# Fitting a minibinder to a phage head-tail connector

How does a small protein grip a surface that is greasy in some places and charged in others? On this phage gp6-like head-tail connector protein from Burkholderiaceae, leucine, phenylalanine and glycine lay near glutamates, lysine and arginine. A binder had to cover the nonpolar parts without leaving charges stranded away from water.

Target sequence: MQLFVTVPPSTEAISLEEAKLHLRVDGADDDDEISGFIVAARETAEKELQRPLLLQTCESRGDTFPCGKLRLWKDVTEVTSVAYQDDTGALATLAADQYRLMSGAFLMPVSTWPRGTDVVVTFKCGAFDVSNMPKSIIVWMKIQIGGLYENREASTTNQRFQTPGRFIEGLIERYASPEL

The starting design was a 72-residue minibinder that met the target with its first two helices and their adjoining loops.

Starting sequence: SSAFERLVLHALEHSDSPEGRAAVIRTFLRYARRNGYSEDDIEIVRQALASVENGGDDAELNRLKRFLRRRQ

The two are predicted to dock like this:
């Protein structure tokens, strides 16, 4: 099964206004650039933690159904659909009462998976929302944003922010999803 | 290598969106011009930015990543 993000988060945990306050920026000239840094910081945090931080829509795609567990990703909150080509080649969907979401990470069939190809499972996932994002993850992302923004104006001799790798890892390591 | 180069490389290795990538490469291009990088090196950065903004394949982005890795 391959994982695809099809709809990214609609809102970031750090607003443009919050980022500008952190950076001590008053005007709007840099808004697009700072918005890009916010996106980059969140995506980098998701890769470091190996989990979705905010509500987003994904697809898990495979050639056939597995014999048992159908892996999705992590922090799955809703399964929207299970689609496949049946043995006649027609597009079919599996009824929602024919499978169960387990541990926010995989599907189990109620009895057995049907025969089919081109399996696509559409689902929503996210560990947090804007109101409950851990502050250490927020701090980690702000450090990334600050480094990107401040050094755009600096020379090598006057860089104000350098974050050691071990400090950064310590901020968010406890929120990483264990490998299964 | 500088701490900023490490930050840029880390962000480019982990961000997949064109919006995030373009912002990071733009800020690195500005940095490179201010810090006396060669014209050949600045061209690597410029080509990566143009590729990301135009929806190109990852060839120029990967060239930029290799350039940054060599400097580490």
């Amino acid at each position: 099964m391959q994982l695809f993000v099809t709809v990214p988060p609609s809102t970031e945990a750090i607003s443009l206004e919050e980022a500008k306050l952190h950076l001590r920026v008053d005007g709007a000239d840099d808004d697009d650039e700072i918005s890009g840094f916010i996106v980059a910081a969140r995506e980098t945090a998701e890769k470091e933690l190996q989990r979705p931080l905010l509500l987003q829509t994904c697809e898990s795609r495979g050639d056939t159904f597995p014999c048992g567990k159908l892996r999705l990703w992590k922090d799955v909150t809703e399964v929207t659909s299970v689609a496949y080509q049946d043995d006649t080649g027609a597009l079919a969907t599996l009824a929602a009462d024919q499978y169960r979401l387990m541990s926010g990470a995989f599907l189990m069939p109620v009895s057995t998976w049907p025969r089919g190809t081109d399996v696509v499972v559409t689902f929503k996932c996210g560990a947090f929302d804007v109101s409950n994002m851990p502050k250490s993850i927020i701090v980690w992302m702000k450090i990334q944003i600050g480094g990107l923004y401040e050094n755009r104006e600096a020379s090598t001799t006057n860089q104000r922010f350098q974050t050691p790798g071990r400090f950064i890892e310590g901020l968010i390591e406890r929120y990483a999803s264990p490998e299964l | 290598s500088s701490a900023f180069e490490r930050l840029v490389l880390h962000a480019l290795e982990h961000s997949d969106s064109p919006e995030g990538r373009a912002a990071v490469i733009r800020t690195f291009l500005r940095y490179a011009r201010r810090n006396g990088y060669s014209e050949d090196d600045i061209e690597i950065v410029r080509q990566a930015l143009a590729s990301v903004e135009n929806g190109g394949d990852d060839a120029e982005l990967n060239r930029l990543k290799r350039f940054l890795r060599r400097r580490q």

All structures here were computed, and every verdict on binding was a prediction from a modeled interface, not a measurement. Each mutant was made from the running best and compared with it. Swaps always refer to binder residues.

## Asp16Asn/Arg34Gln

Asp16, in the loop between the helices, made a backbone hydrogen bond to the target's Glu43 and a salt bridge with its Lys47. Arg34, on helix 2, hydrogen-bonded to the target backbone at Arg152 and Glu153. The calculation strongly disfavored the mutant and could not place it reliably. Removing these charges may have loosened separate anchors, but neither swap could be blamed alone.

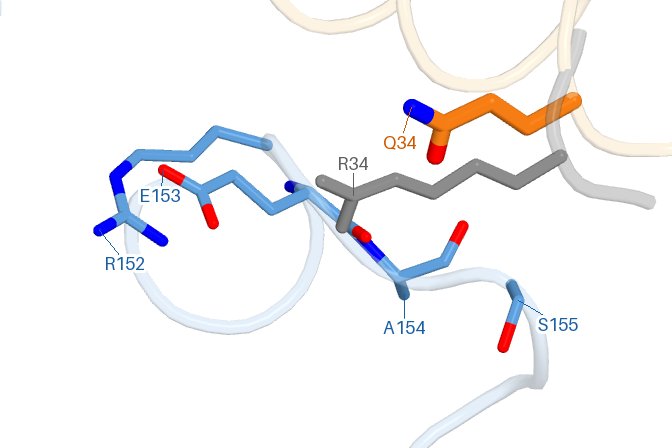
Arg34Gln near the target's Arg152, Glu153 and Ser155, with the old side chain gray, the new one orange and target residues blue. In every panel, a dashed line is a polar contact in that particular model; some don't hold up in repeat predictions, and the text doesn't count them.

## Leu7Val

Leu7, on helix 1, rested against the target's Gly147 and Leu148. With valine, the design was far less likely to bind, by the model, and had no dependable pose. Glycine offers no side chain to meet a partner halfway, so valine was probably too short.

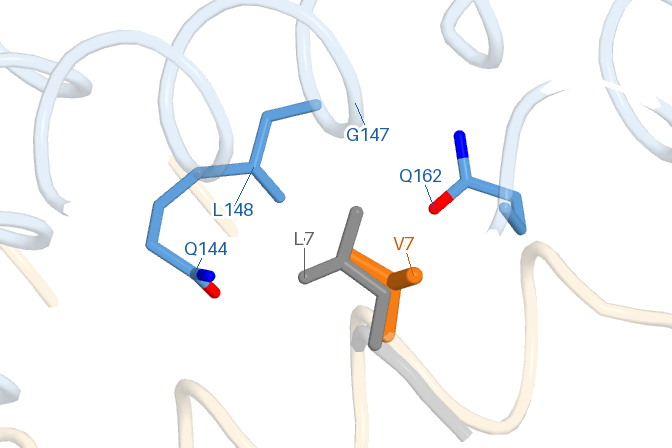
Leu7Val beside the target's Gln144, Gly147 and Leu148.

## Thr27His/Asn35Asp

Thr27, on helix 2, lay against the target's Phe37 and Arg152. Asn35, just past that helix, touched the target's Ser155 and hydrogen-bonded to its Thr156. The pair brought a large predicted loss and left the docking uncertain. Histidine may have crowded the site, or aspartate may have missed asparagine's ability to donate hydrogen bonds.

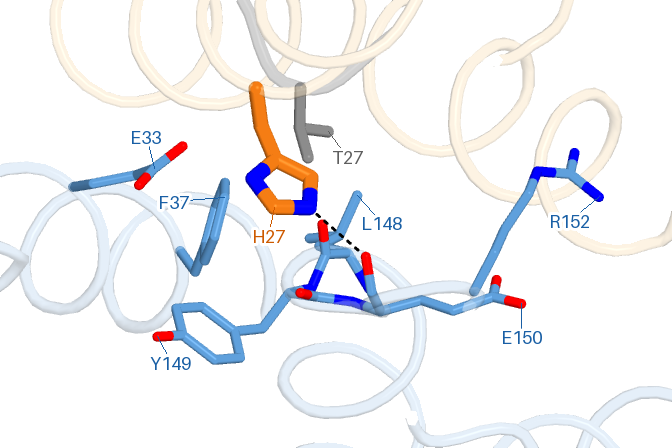
Thr27His near the target's Phe37, Leu148 and Arg152.

## Leu7Trp

Here the leucine covering the target's Gly147 and Leu148 became tryptophan. Predicted binding was essentially unchanged, and leucine stayed. The ring kept Gly147, gave up Leu148 and spread to Gln144, Asn151 and the target's Gln162 to Pro164. Together with valine, this suggested that position 7 needed a minimum reach, with no reward for extra bulk.

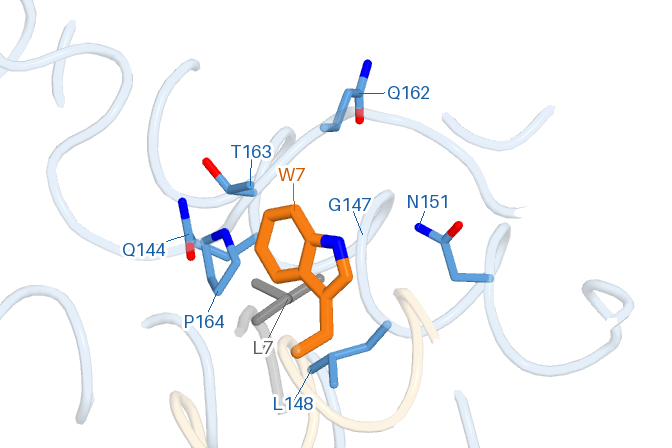
Leu7Trp among the target's Gly147, Leu148, Asn151 and Pro164.

## His10Asp

His10, on helix 1, hydrogen-bonded to the target's Glu48 and leaned on its Trp140. Aspartate was disfavored by the calculation. No trustworthy complex emerged, but a negative charge facing Glu48 would be expected to repel it.

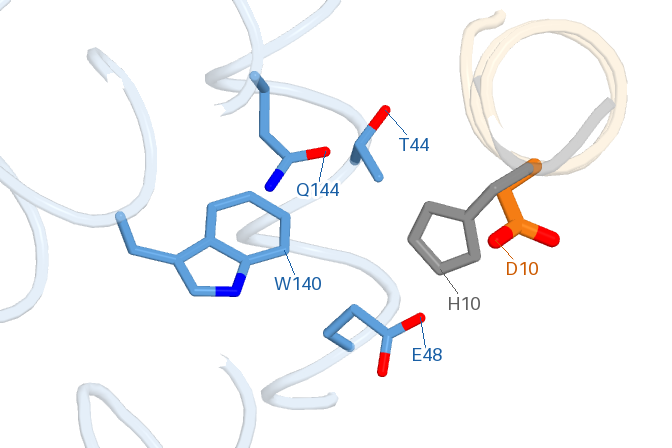
His10Asp near the target's Thr44, Glu48 and Trp140.

## Phe4Ile

Near the start of helix 1, Phe4 covered the target's Leu148 and Asn151. Isoleucine produced a steep predicted loss, with no convincing bound arrangement. Being hydrophobic was apparently not enough: a compact, branched side chain probably could not replace the broad, flat ring.

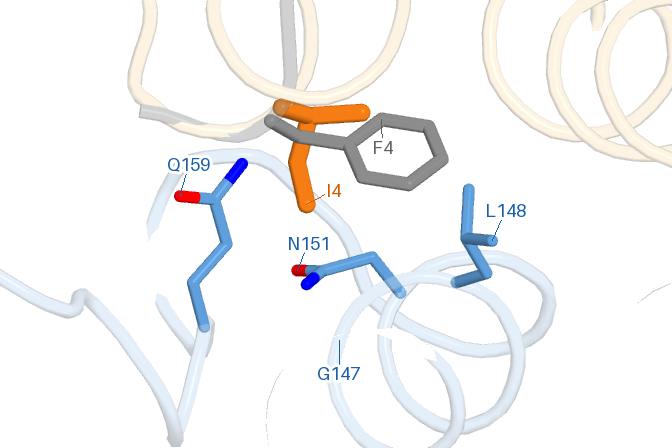
Phe4Ile, laid onto the earlier design's pose, beside the target's Gly147, Leu148 and Asn151.

## Glu19Leu

Glu19, early in helix 2, only grazed the target's Ser35, Gly36 and Val39. Leucine made the design more likely to bind, by the model, and this became the running best. The new side chain settled onto Gly36. A nonpolar group plausibly suited that exposed stretch of helix better than a carboxylate, especially with the target's acidic Asp32 nearby.

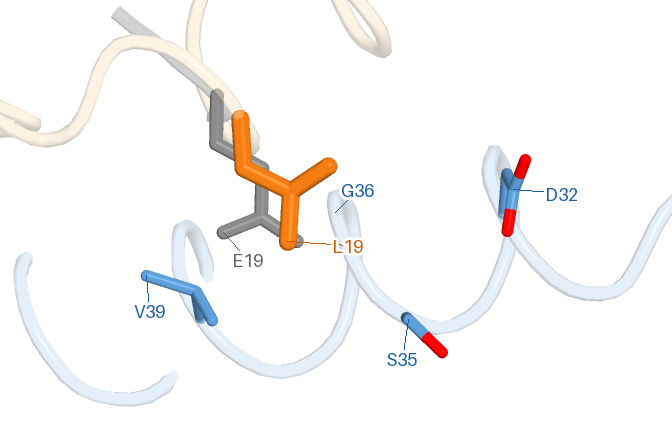
Glu19Leu facing the target's Asp32, Ser35, Gly36 and Val39.

## His10Arg/Ala11His

His10 touched the target's Thr44 and hydrogen-bonded to its Glu48, while neighboring Ala11 hardly reached Thr44. The result was a large predicted gain, and both swaps were carried forward. Arg10 formed salt bridges with the target's Glu48 and Glu169. His11 nestled among its Ala40, Thr44, Gln144 and Leu148. One swap seemed to complement an acidic patch and the other to fill a hollow, though their shares of the gain were not separated.

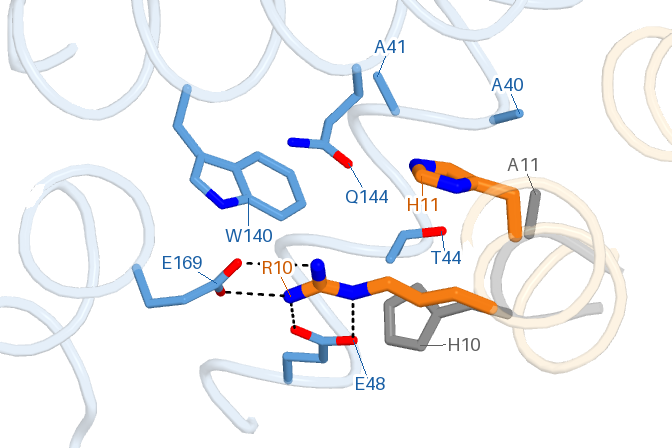
His10Arg/Ala11His with the target's Ala40, Thr44, Glu48, Gln144 and Glu169.

## Arg30Glu

On helix 2, Arg30 formed salt bridges with the target's Glu33 and Glu153. Reversing its charge left the prediction about level, so the running best stood. Glu30 lay against the target's Arg152 instead. With both charges on offer nearby, this position may have had little preference for either.

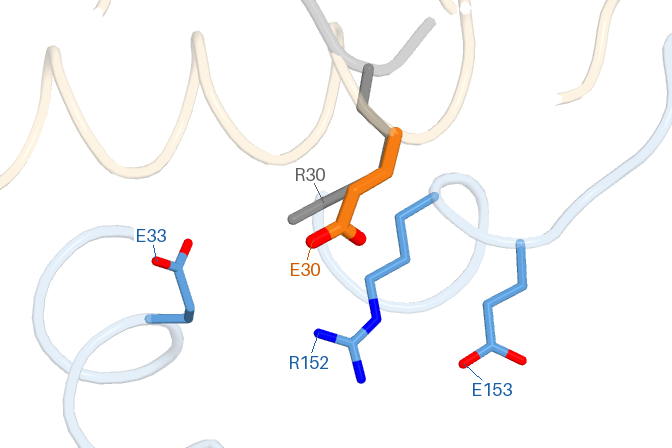
Arg30Glu near the target's Glu33, Arg152 and Glu153.

## Arg10Lys/Thr27Leu

Arg10 bridged the target's Glu48 and Glu169, whereas Thr27 now only brushed its Glu33, Phe37 and Arg152. This mutant was much less likely to bind, by the model. Lys10 touched Thr44 but lost the salt bridges, and Leu27 pressed against the target's Phe37, Leu148 and Arg152. Lysine's single amino group may have been unable to span the glutamates as arginine's broad guanidinium did, although crowding by leucine could also have contributed.

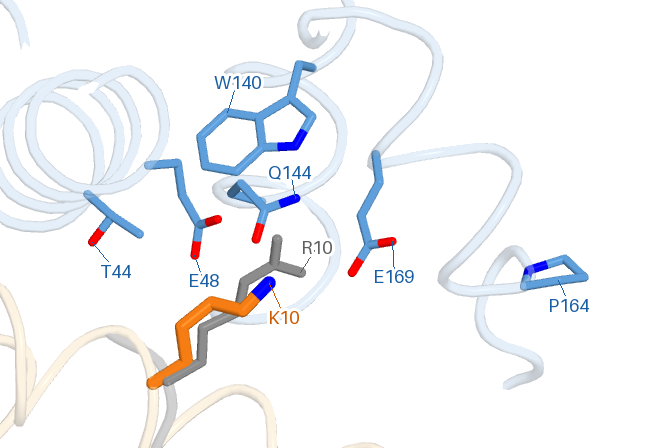
Arg10Lys near the target's Thr44, Glu48 and Glu169.

## Phe4Ala/Ser17Gly

Phe4 contacted the target's Leu148, Asn151 and Gln159. Ser17, in the loop, held its Glu43 through both backbone and side chain. Trimming both was heavily disfavored by the calculation, which found no reliable pose. Losing the ring was a likely cause, given the isoleucine result, but glycine also removed a hydroxyl and may have slackened the loop.

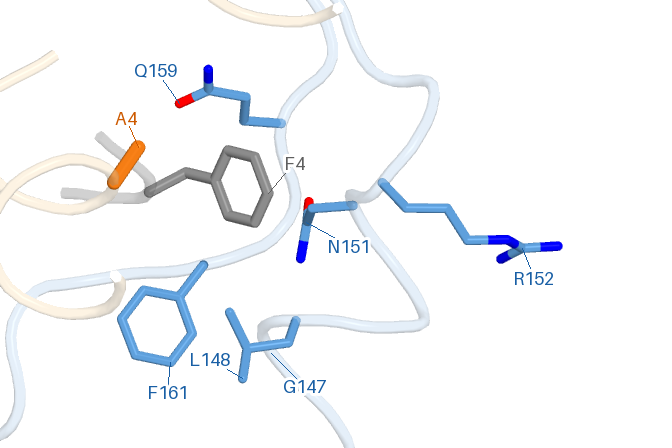
Phe4Ala, laid onto the earlier design's pose, near the target's Leu148, Asn151 and Gln159.

## His14Asn/Asp16Ser

His14, at the end of helix 1, lay against the target's Thr44, Lys47 and Glu48. In this model, Asp16 gave only its backbone hydrogen bond to Glu43. There was no clear predicted gain or loss, and neither swap was kept. Asn14 still touched Thr44 and Lys47, while Ser16 added a side-chain hydrogen bond to Glu43. Small polar residues apparently sufficed here, with no strict need for a charge at position 16.

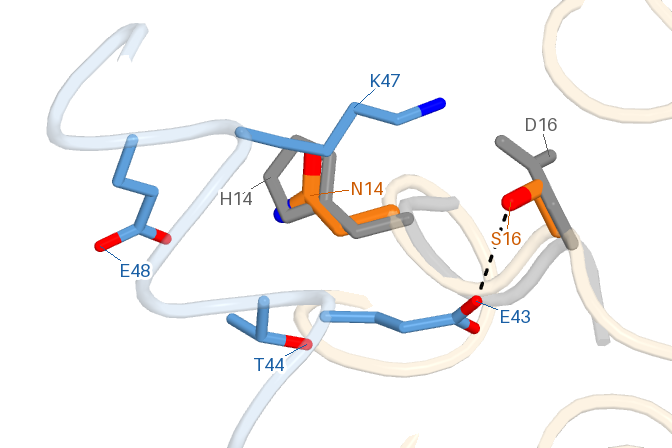
His14Asn/Asp16Ser beside the target's Glu43, Thr44, Lys47 and Glu48.

## Ala3Tyr/His11Met

Ala3, at the tip of helix 1, touched the target's Phe161, Gln162 and Thr163, and His11 occupied the hollow by its Thr44 and Leu148. The mutant was about as likely to bind, by the model, and was set aside. Tyr3 kept only Gln162, while Met11 contacted the target's Ala40, Ala41, Gln144 and Leu148. This hinted that filling the hollow mattered more than having a ring.

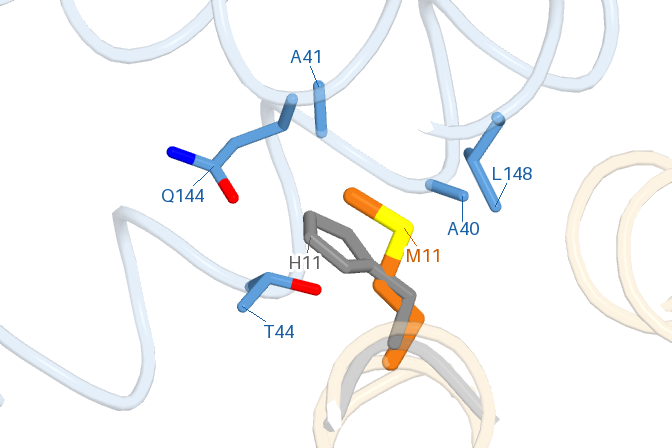
His11Met among the target's Ala40, Ala41, Gln144 and Leu148.

## His14Asn/Arg30Asn

His14 again started against the target's Thr44, Lys47 and Glu48, and Arg30 was paired with its Glu33 and Glu153. The calculation favored this mutant, making it the running best. Asn14 retained Thr44 and Lys47, and Asn30 barely reached the target's Arg152. Elsewhere on the binder, His11 gained hydrogen bonds to the target's Thr44 and Gln144, and Val24 regained contact with its Leu148. Those hydrogen bonds had also appeared in mutants that did not improve, so the contacts did not readily explain the gain.

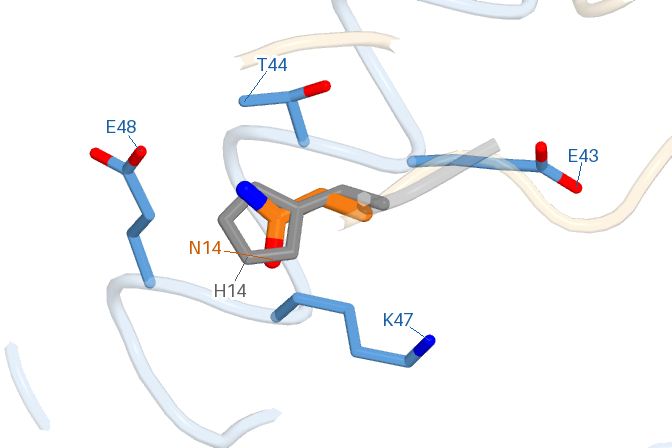
His14Asn near the target's Glu43, Thr44, Lys47 and Glu48.

## His11Asn

His11 now hydrogen-bonded to the target's Thr44 and Gln144 while packing against both and Leu148. A predicted loss followed the swap. Asn11 preserved just the bond to Thr44. Since methionine had been tolerated, the likely shortcoming was asparagine's failure to fill the space toward Gln144 and Leu148.

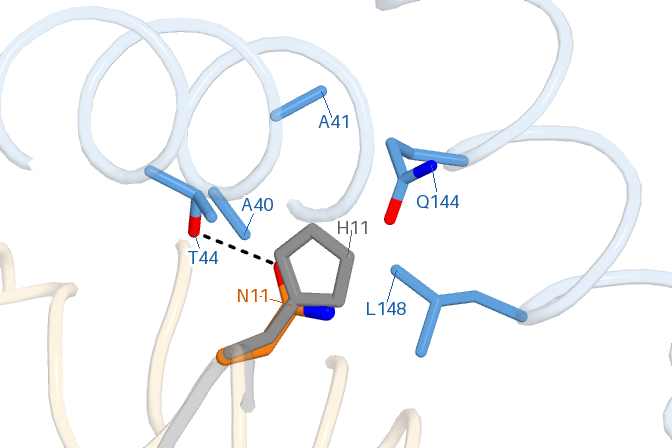
His11Asn with the target's Thr44, Gln144 and Leu148.

## Asp16Asn/Leu19Tyr

In the running best, Asp16 engaged the target's Glu43 and Lys47, and Leu19 covered its Ser35 and Gly36. The combination was sharply disfavored by the calculation. Asn16 kept the backbone bond to Glu43 but lost the Lys47 salt bridge. Tyr19 held leucine's contacts and added a hydrogen bond to the target backbone at Asp32. The lost charge or the bulkier ring may have hurt, but the contacts did not account for so large a drop.

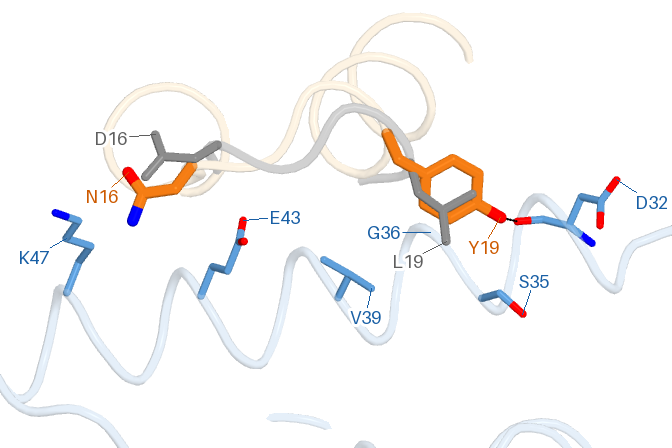
Asp16Asn/Leu19Tyr along the target's Asp32, Ser35, Gly36, Glu43 and Lys47.

## Gly20Leu

Gly20, on helix 2, lightly touched the target's Gly36, Val39 and Ala40. By the model, the leucine mutant was far less likely to bind, and its placement was uncertain. The helices probably approached too closely here to admit a large side chain.

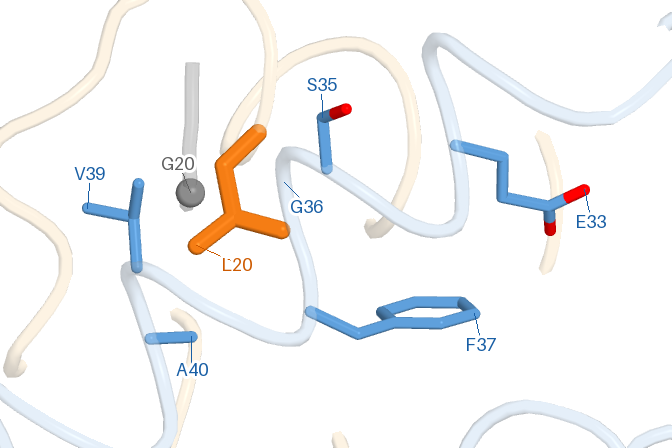
Gly20Leu, laid onto the earlier design's pose, facing the target's Gly36, Val39 and Ala40.

## His11Thr/Asp16Asn

His11 linked the target's Thr44, Gln144 and Leu148, while Asp16 held its Glu43 and Lys47. These swaps gave a predicted loss. Thr11 only skimmed the hollow, Asn16 lacked the salt bridge, and the binder's Arg10 lost its pairing with the target's Glu169. Another short residue at position 11 was a plausible cause. However, every mutant carrying Asp16Asn had been disfavored, and that swap was never tested alone.

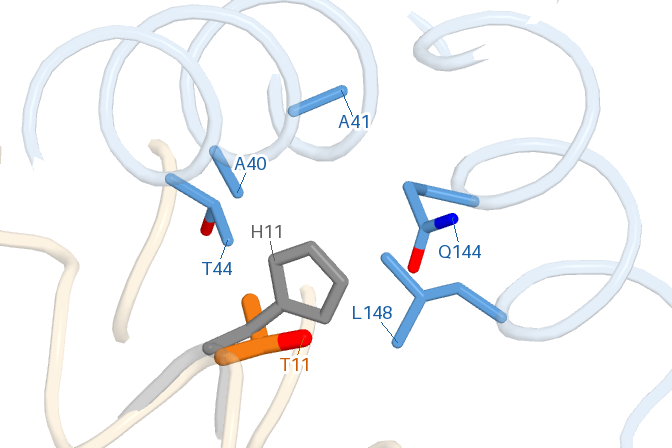
His11Thr near the target's Ala40, Thr44 and Leu148.

## What this target wants from a binder

The best design carried His10Arg/Ala11His/His14Asn/Glu19Leu/Arg30Asn. It had a confidently modeled interface and was far more likely to bind than the start, by the model.

Final sequence: SSAFERLVLRHLENSDSPLGRAAVIRTFLNYARRNGYSEDDIEIVRQALASVENGGDDAELNRLKRFLRRRQ

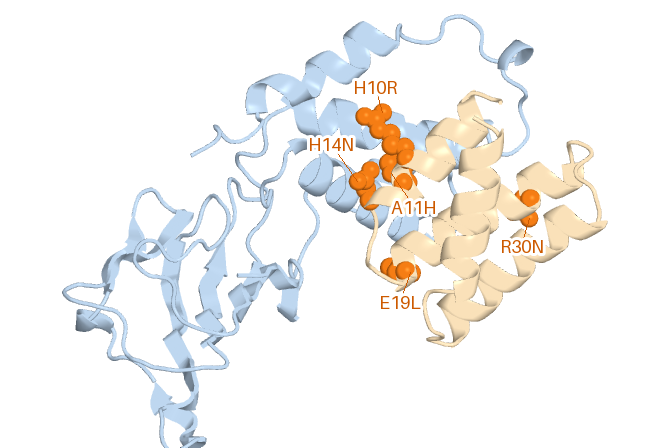
The final complex, with the target pale blue, the binder pale orange and side chains that differ from the start as orange spheres.

On helix 1, the predictions favored phenylalanine at position 4 and a side chain with at least leucine's reach at 7, covering the target around Gly147 and Leu148. They favored arginine at 10, facing the target's Glu48 and Glu169, and a residue large enough to fill the hollow at 11, such as histidine or methionine.

In the loop, the favored design held the target's Glu43 with Asp16 and Ser17, though serine was tolerated at 16. On helix 2, the predictions preferred leucine at 19 over the target's Gly36, with glycine at 20 leaving room for a close approach. Asparagines at 14 and 30 were favored as a pair.

The clearest things to avoid, by the calculation, were smaller side chains at 4, 7 and 11, negative charge at 10, and bulk at 20. Lysine at 10, asparagine at 16, tyrosine at 19, larger residues at 27 and swaps at 17, 34 and 35 appeared only in disfavored pairs, so their individual costs remained uncertain.